The binder covered a β-sheet surface and its neighbouring loops on the C2 domain of rat piccolo, where hydrophobic side chains lie among polar and charged ones.

Target sequence: VMGEIKLALKKEMKTDGEQLIVEILQCRNITYKFKSPDHLPDLYVKLYVINISTQKKVIKKKTRVCRHDREPSFNETFRFSLSPAGHSLQILLFSNGGKFMKKTLIGEACIWLDKVDLRKRIVNWH

Starting nanobody (VHH) sequence: QVQLVESGGALVQPGGSLRLSCAASGFTVSLNSMRWYRQAPGKEREWVATIVILSGITAYEDSVKGRFTISRDDARNTVYLQMNSLKPEDTAVYYCAKPLKPFSFPGGPHSWGQGTQVTVSS

Structure prediction before any mutation:
């Protein structure tokens, strides 16, 4: 299975602390084993913010399911009320198998928030 | 400098068990997703199991679910594959792998070990 995911990251200062802004924009070139070459998957993304030192999942979110689309445009924005320092953002791409089928993990990423300049909106394919 | 050395492959009878080890050097195992693959004669290399970076969430290919368990020992910088209820179709060279890209897929680019042979035969 191969593919890419487009994300945007930044932080904002609010009166009660920092906020991490994550946009899950789109996927492209998702290639994984389907039952047929014409099969189009139902895809969604789970997000975890993880404290690096404790390895504890602090917050989790997920996108809607984009049905029958191997290049979904989610264009969803997630706001996390925490300081990004000392945390990682884990991104998991799943294929939803329907009512009677288990979800399948397609791919994953971990973004070290201390290594990203979050002062401005940074958009990258991953 | 990245090195992955698999060991523990053997000839076993159907229904038997093996634990494969993957000793890693040049990087920290827990700071990477780690994967096991296998390649049977005349077939393409296929994904078997993943343990996800930091969180340790695991995922398995359908034919091995419930029989195989991927794990890691951070103190020894080593990844394991516990294989139970082995079947002749599990016969393959097993490879440990580290992804080369931050967003990784089982089909994406990886660094590989040399492999360890598992043979399930009566």
């Amino acid at each position: 299975v191969m593919g890419e995911i487009k994300l945007a990251l930044k932080k904002e200062m609010k009166t009660d602390g920092e906020q991490l802004i994550v946009e899950i924009l789109q996927c492209r070139n998702i290639t994984y084993k389907f039952k047929s070459p014409d099969h189009l998957p139902d895809l969604y993304v789970k997000l975890y913010v993880i404290n690096i030192s404790t390895q504890k999942k602090v917050i989790k979110k997920k996108t809607r399911v984009c049905r029958h689309d191997r290049e979904p445009s989610f264009n969803e924005t997630f706001r996390f009320s925490l300081s990004p320092a000392g945390h990682s953002l884990q991104i998991l791409l799943f294929s939803n198998g329907g009512k009677f089928m288990k979800k399948t993990l397609i791919g994953e990423a971990c973004i070290w928030l201390d290594k990203v300049d979050l002062r401005k909106r940074i958009v990258n394919w991953h | 400098q990245v090195q992955l050395v698999e060991s523990g492959g053997a000839l076993v009878q159907p229904g038997g068990s093996l634990r494969l080890s993957c000793a890693a050097s040049g990087f920290t195992v827990s700071l990477n997703s780690m994967r096991w693959y296998r390649q049977a004669p005349g077939k393409e290399r296929e994904w078997v199991a993943t343990i996800v970076i930091l969180s340790g969430i695991t995922a398995y290919e359908d034919s091995v679910k419930g029989r195989f368990t991927i794990s890691r020992d951070d103190a020894r910088n080593t990844v394991y594959l516990q294989m139970n209820s082995l079947k002749p179709e599990d016969t393959a060279v097993y490879y440990c792998a580290k992804p080369l890209k931050p967003f990784s897929f089982p089909g994406g680019p990886h660094s590989w070990g040399q492999g360890t042979q598992v043979t399930v035969s009566s």

Nothing here was measured; every structure and every effect on binding was predicted. Residues are numbered sequentially along each chain, without an antibody scheme.

At the start, binder Ser33 and Arg35 in CDR1 made polar contacts with target Glu108, while CDR2 lay against target Tyr48, Gln90 and Trp112. In CDR3, binder Phe103, Ser104 and Phe105 touched the target's N-terminal segment and the strand carrying Glu108. Each round was compared with the baseline, the best design up to that point.

Round 1 introduced S55L/P102R, and the variant was predicted to bind better. In CDR2, Ser55 had hydrogen-bonded to target Gln90; leucine instead packed against target Tyr48, Ile50 and Lys57. CDR3 position 102 only grazed the target with either side chain. The added nonpolar packing was a plausible cause, although neither substitution was tested alone. Both entered the baseline.

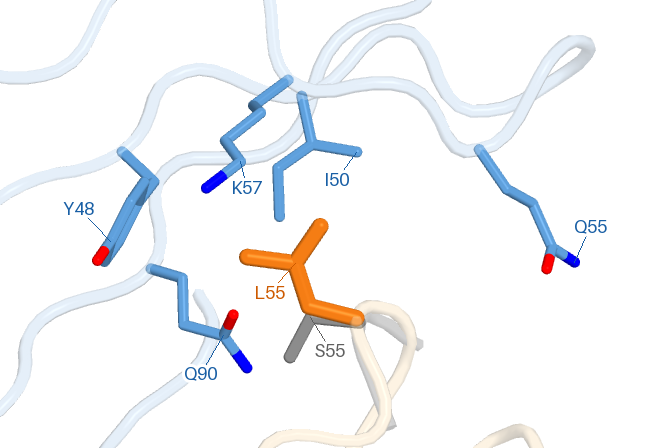
S55L, with the old side chain in gray, the new one in orange, and target residues including Tyr48, Ile50, Lys57 and Gln90 in blue. Throughout, dashed lines are the polar contacts of just the one model drawn; the text follows the consensus of the predictions, so the two can differ.

In round 2, the CDR3 pair S104F/F105T was predicted to be damaging and was discarded. Position 104 kept its backbone hydrogen bond with target Glu108 but lost the side-chain one. Phe105 had lain against target residues including Met2, Ile30, Leu93 and Ile106, whereas threonine scarcely reached the surface. Binder Gly107 also lost its backbone bond to target Val1. Lost aromatic packing may have mattered, but the substitutions' effects could not be separated.

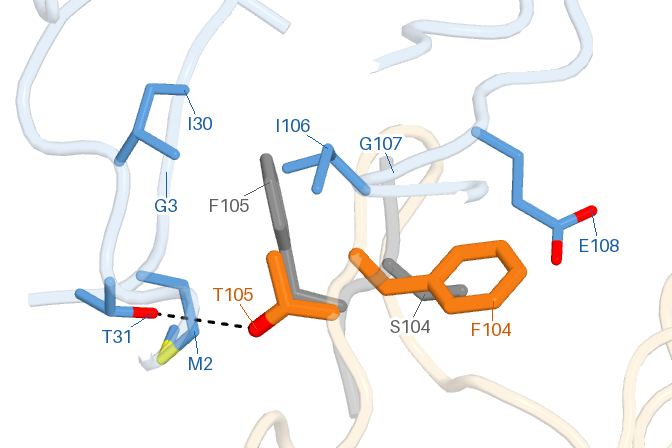
S104F/F105T with target Met2, Ile30, Ile106 and Glu108.

Round 3 tested G108W in CDR3, which was predicted to bind worse and was dropped. Tryptophan met target Met2, but the glycine's backbone hydrogen bond to target Val1 disappeared, as did some packing elsewhere. The loop may have needed glycine's small size or flexibility.

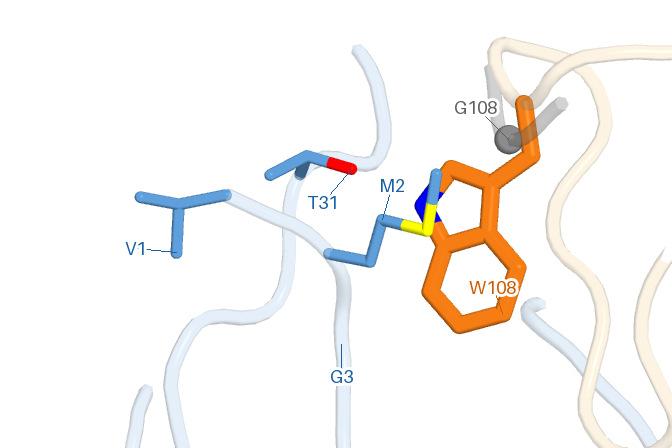
G108W beside target Val1, Met2, Gly3 and Thr31.

P106L, in round 4, was predicted to be strongly advantageous and was carried forward. The CDR3 proline had only brushed target Val1 and Ile106; leucine packed against both and formed a backbone hydrogen bond with Ile106. Proline lacks an amide hydrogen and restricts the backbone, so replacing it probably helped the loop pair with the target strand. Elsewhere, a few contacts were exchanged, and binder framework residue Glu44 gained a salt bridge to target Lys33.

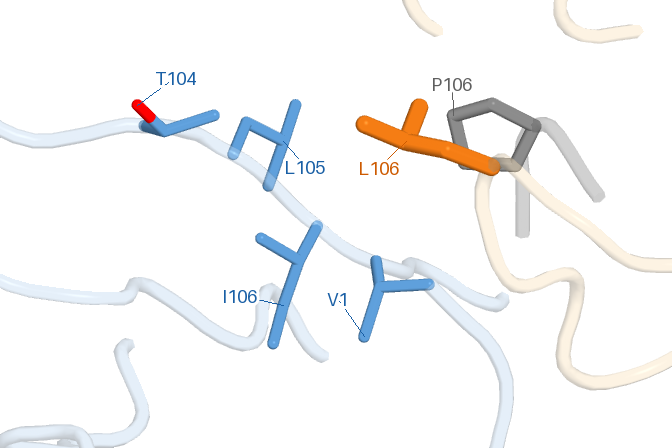
P106L with target Val1, Thr104, Leu105 and Ile106.

With I53G in round 5, the nanobody was predicted to bind better, and this became the baseline. The CDR2 isoleucine had touched target Cys110 and bonded through its backbone to target Gln90; glycine hardly engaged either. Binder Ser104 also lost some hydrogen bonding. However, binder Ser33 and Val52 gained packing against target Glu108, and binder Leu54 moved from target Trp112 to Ile52. Glycine may have let its neighbours settle more favorably.

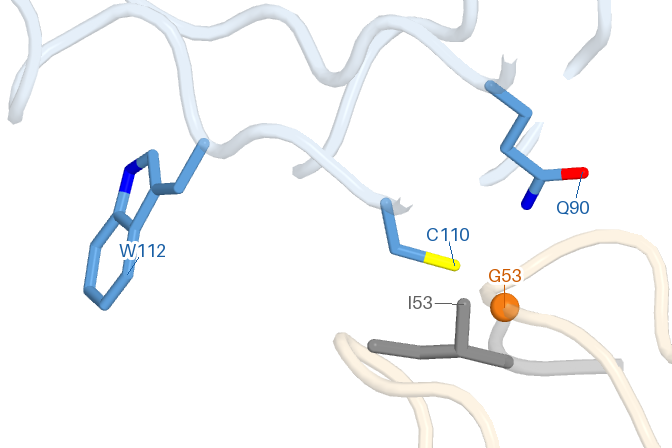
I53G near target Gln90, Cys110 and Trp112.

Round 6 made the CDR3 substitution F103I, predicted to be damaging and not retained. Phenylalanine had reached target Ile5, Ile91, Leu93 and His126 as well as Gly107 through Ala109. Isoleucine kept only Ala109, suggesting that a shorter, β-branched side chain could not fill this largely hydrophobic site.

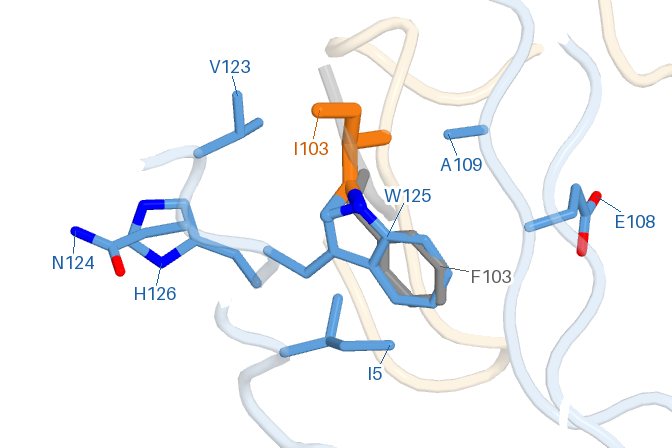
F103I with target Ile5, Glu108, Ala109 and His126.

The round 7 variant, L54S/S104R, was predicted to bind far worse and was set aside. In the baseline, CDR2 Leu54 rested on target Ile50, Ile52 and Gln55, and CDR3 Ser104 paired with the backbone of target Glu108. The variant could not be placed reliably, so its contacts were unknown. Removing hydrophobic surface, adding a bulky charge, or both could have been responsible.

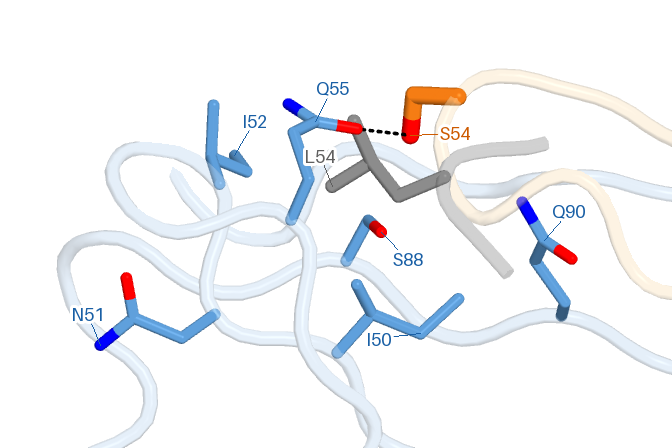
L54S with target Ile50, Ile52, Gln55 and Gln90.

For F103K in round 8, the effect was predicted to be severely damaging, and Phe103 stayed. No dependable binding geometry emerged. Given the phenylalanine's position among target Ile5, Ile91 and Leu93, the cost of burying a charge was a likely explanation.

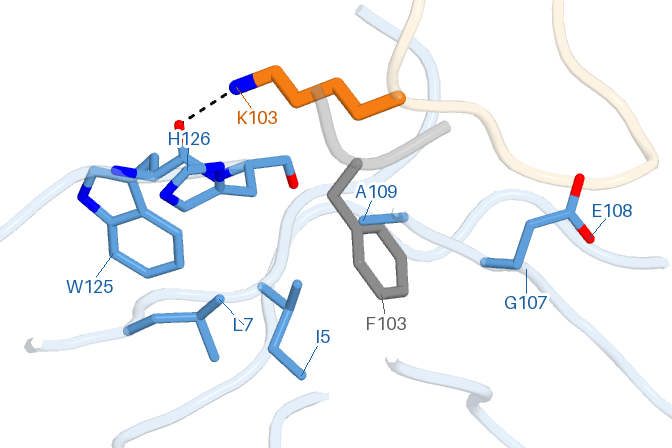
F103K with target Ile5, Leu7, Ala109 and His126.

Round 9 examined M34L in CDR1, which was predicted to be tolerated, with no clear gain. Neither side chain contacted the target consistently, which fitted the neutral result, although binder Phe103 picked up target Leu7. The baseline kept methionine.

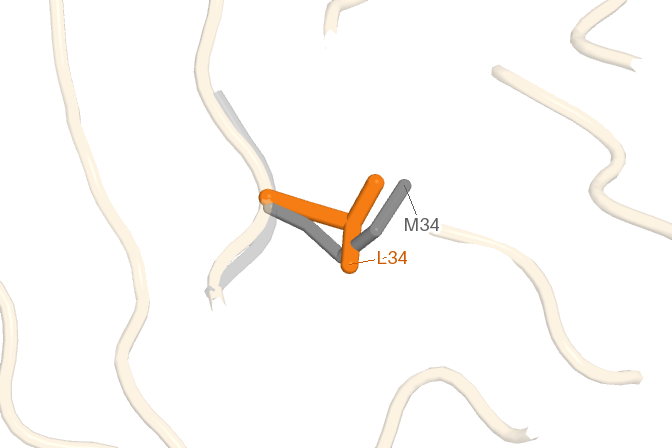
M34L, with no target residue close enough to be drawn.

S104Q followed in round 10 and was predicted to leave binding about the same, so it was not adopted. Glutamine preserved serine's backbone hydrogen bond with target Glu108. In this baseline, the position appeared to act mainly through its main chain, though that did not establish that any side chain would fit.

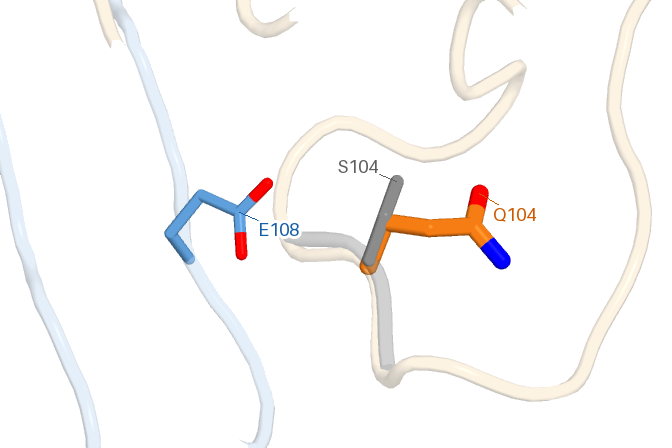
S104Q beside target Glu108.

In round 11, the F103L variant was predicted to bind worse and was rejected. Leucine held on to target Ile5, Ala109 and His126 but no longer reached Ile91, Leu93, Gly107 or Glu108. Together with the isoleucine and lysine results, this suggested that the site required the size and flat shape of the ring as well as its hydrophobicity.

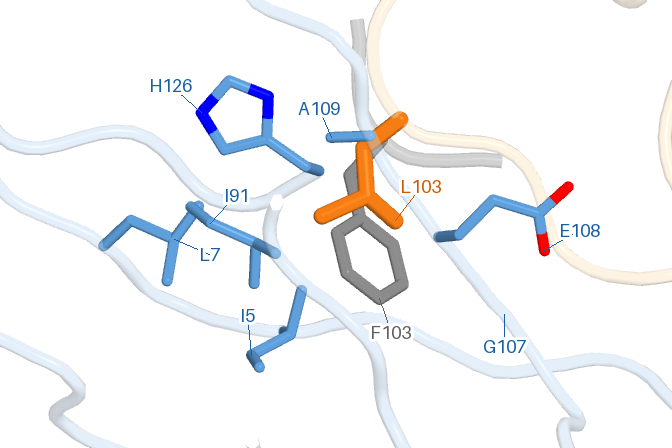
F103L with target Ile5, Ile91, Ala109 and His126.

R35K, the CDR1 substitution of round 12, was predicted to be tolerated. Lysine reproduced arginine's salt bridge with target Glu108, implying that either positive group could serve. Without an improvement, Arg35 remained.

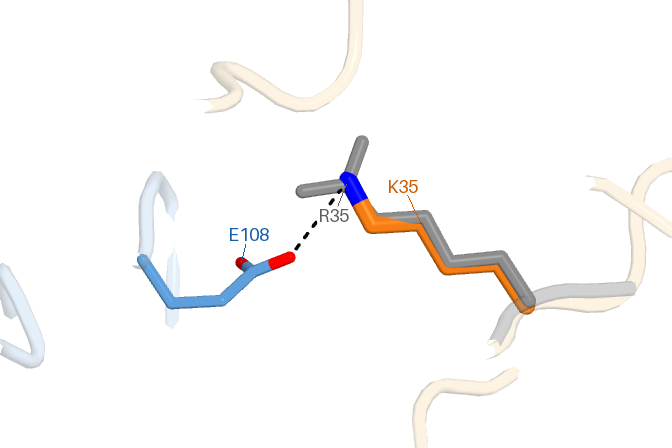
R35K beside target Glu108.

Round 13 placed L54I in CDR2, and predicted binding was essentially unchanged. Isoleucine covered target Ile50, Ile52 and Gln55 just as leucine had, so the patch seemed to accept either aliphatic shape. An added backbone hydrogen bond to target Gln90 brought no evident benefit, and the baseline kept Leu54.

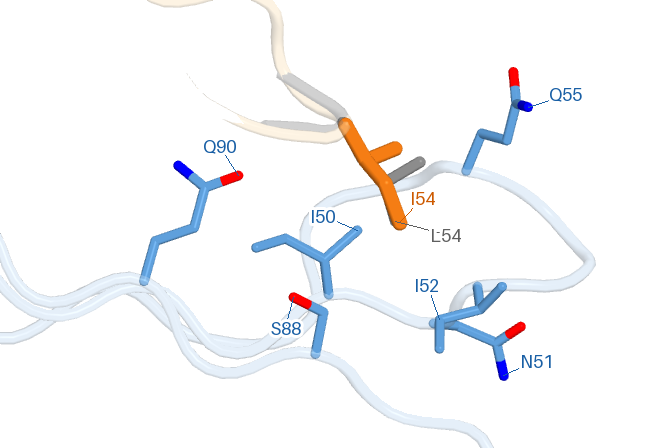
L54I with target Ile50, Ile52, Gln55 and Gln90.

In round 14, V52H in CDR2 was predicted to be highly damaging and was not kept. Valine had packed only against target Glu108. Histidine also touched target Gln90, Leu92, Ala109 and Cys110 and hydrogen-bonded to the Ala109 backbone, while binder Leu106 lost target Val1. These contacts did not readily explain so large a penalty; crowding or burial of a polar ring was possible.

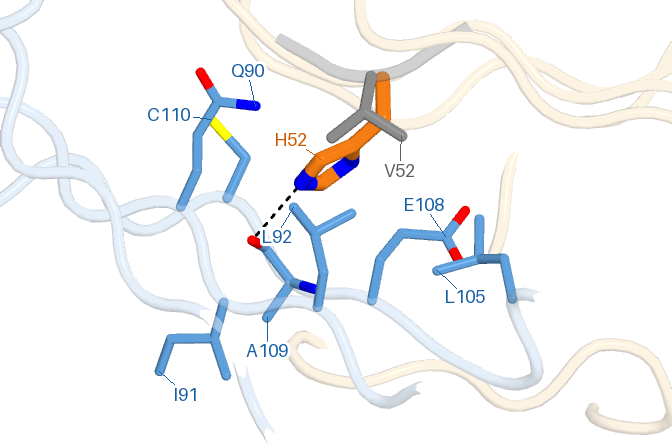
V52H with target Gln90, Leu92, Glu108, Ala109 and Cys110.

Round 15 tried L106Y in CDR3, predicted to be tolerated but no better, so Leu106 remained. Tyrosine exchanged leucine's packing and backbone pairing for a hydrogen bond to the backbone of target Leu105. The backbones of binder Leu54 and Leu55 gained bonds to target Gln90, which may have helped offset the loss.

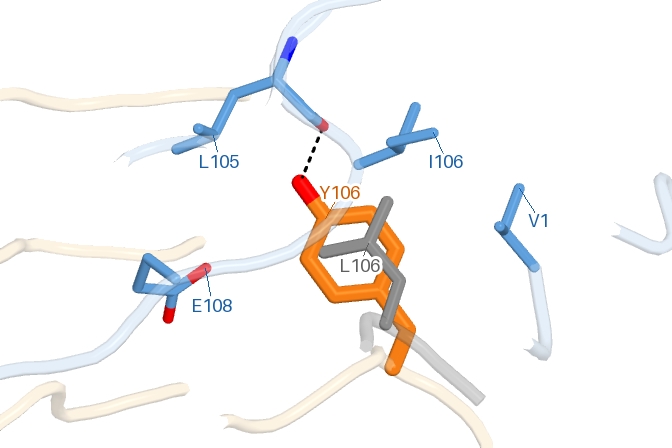
L106Y with target Val1, Leu105, Ile106 and Glu108.

The best design overall carried I53G/S55L/P102R/P106L and was predicted to bind far better than the starting nanobody, with a confidently modelled interface.

Final sequence: QVQLVESGGALVQPGGSLRLSCAASGFTVSLNSMRWYRQAPGKEREWVATIVGLLGITAYEDSVKGRFTISRDDARNTVYLQMNSLKPEDTAVYYCAKPLKRFSFLGGPHSWGQGTQVTVSS

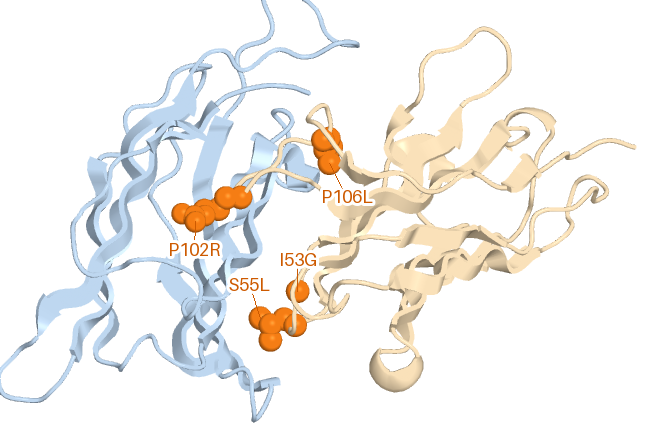
The whole final complex, with the target in pale blue, the binder in pale orange, and side chains that differ from the start as orange spheres.

Taken together, the predictions favored a binder whose CDR3 combined hydrophobic packing with backbone pairing. Binder position 103 called for phenylalanine, reaching target Ile5, Ile91 and Leu93, with binder Phe105 covering the adjacent surface around target Met2 and Ile30. The backbones of binder residues 104, 106 and 107 bonded to target Glu108, Ile106 and Val1, respectively. Serine or glutamine served at 104, and leucine was much preferred to proline at 106, where tyrosine did about as well as leucine.

Outside CDR3, the predictions favored keeping arginine or lysine at binder position 35 opposite target Glu108, a compact valine at 52 and glycine at 53. Leucine or isoleucine at binder position 54 suited the patch around target Ile50, as did leucine at 55, whose benefit was seen only together with binder Arg102. The changes to avoid were aliphatic or charged replacements for Phe103, histidine at 52, tryptophan in place of binder Gly108, and the pairs S104F/F105T and L54S/S104R. Additional contacts alone did not ensure better predicted binding.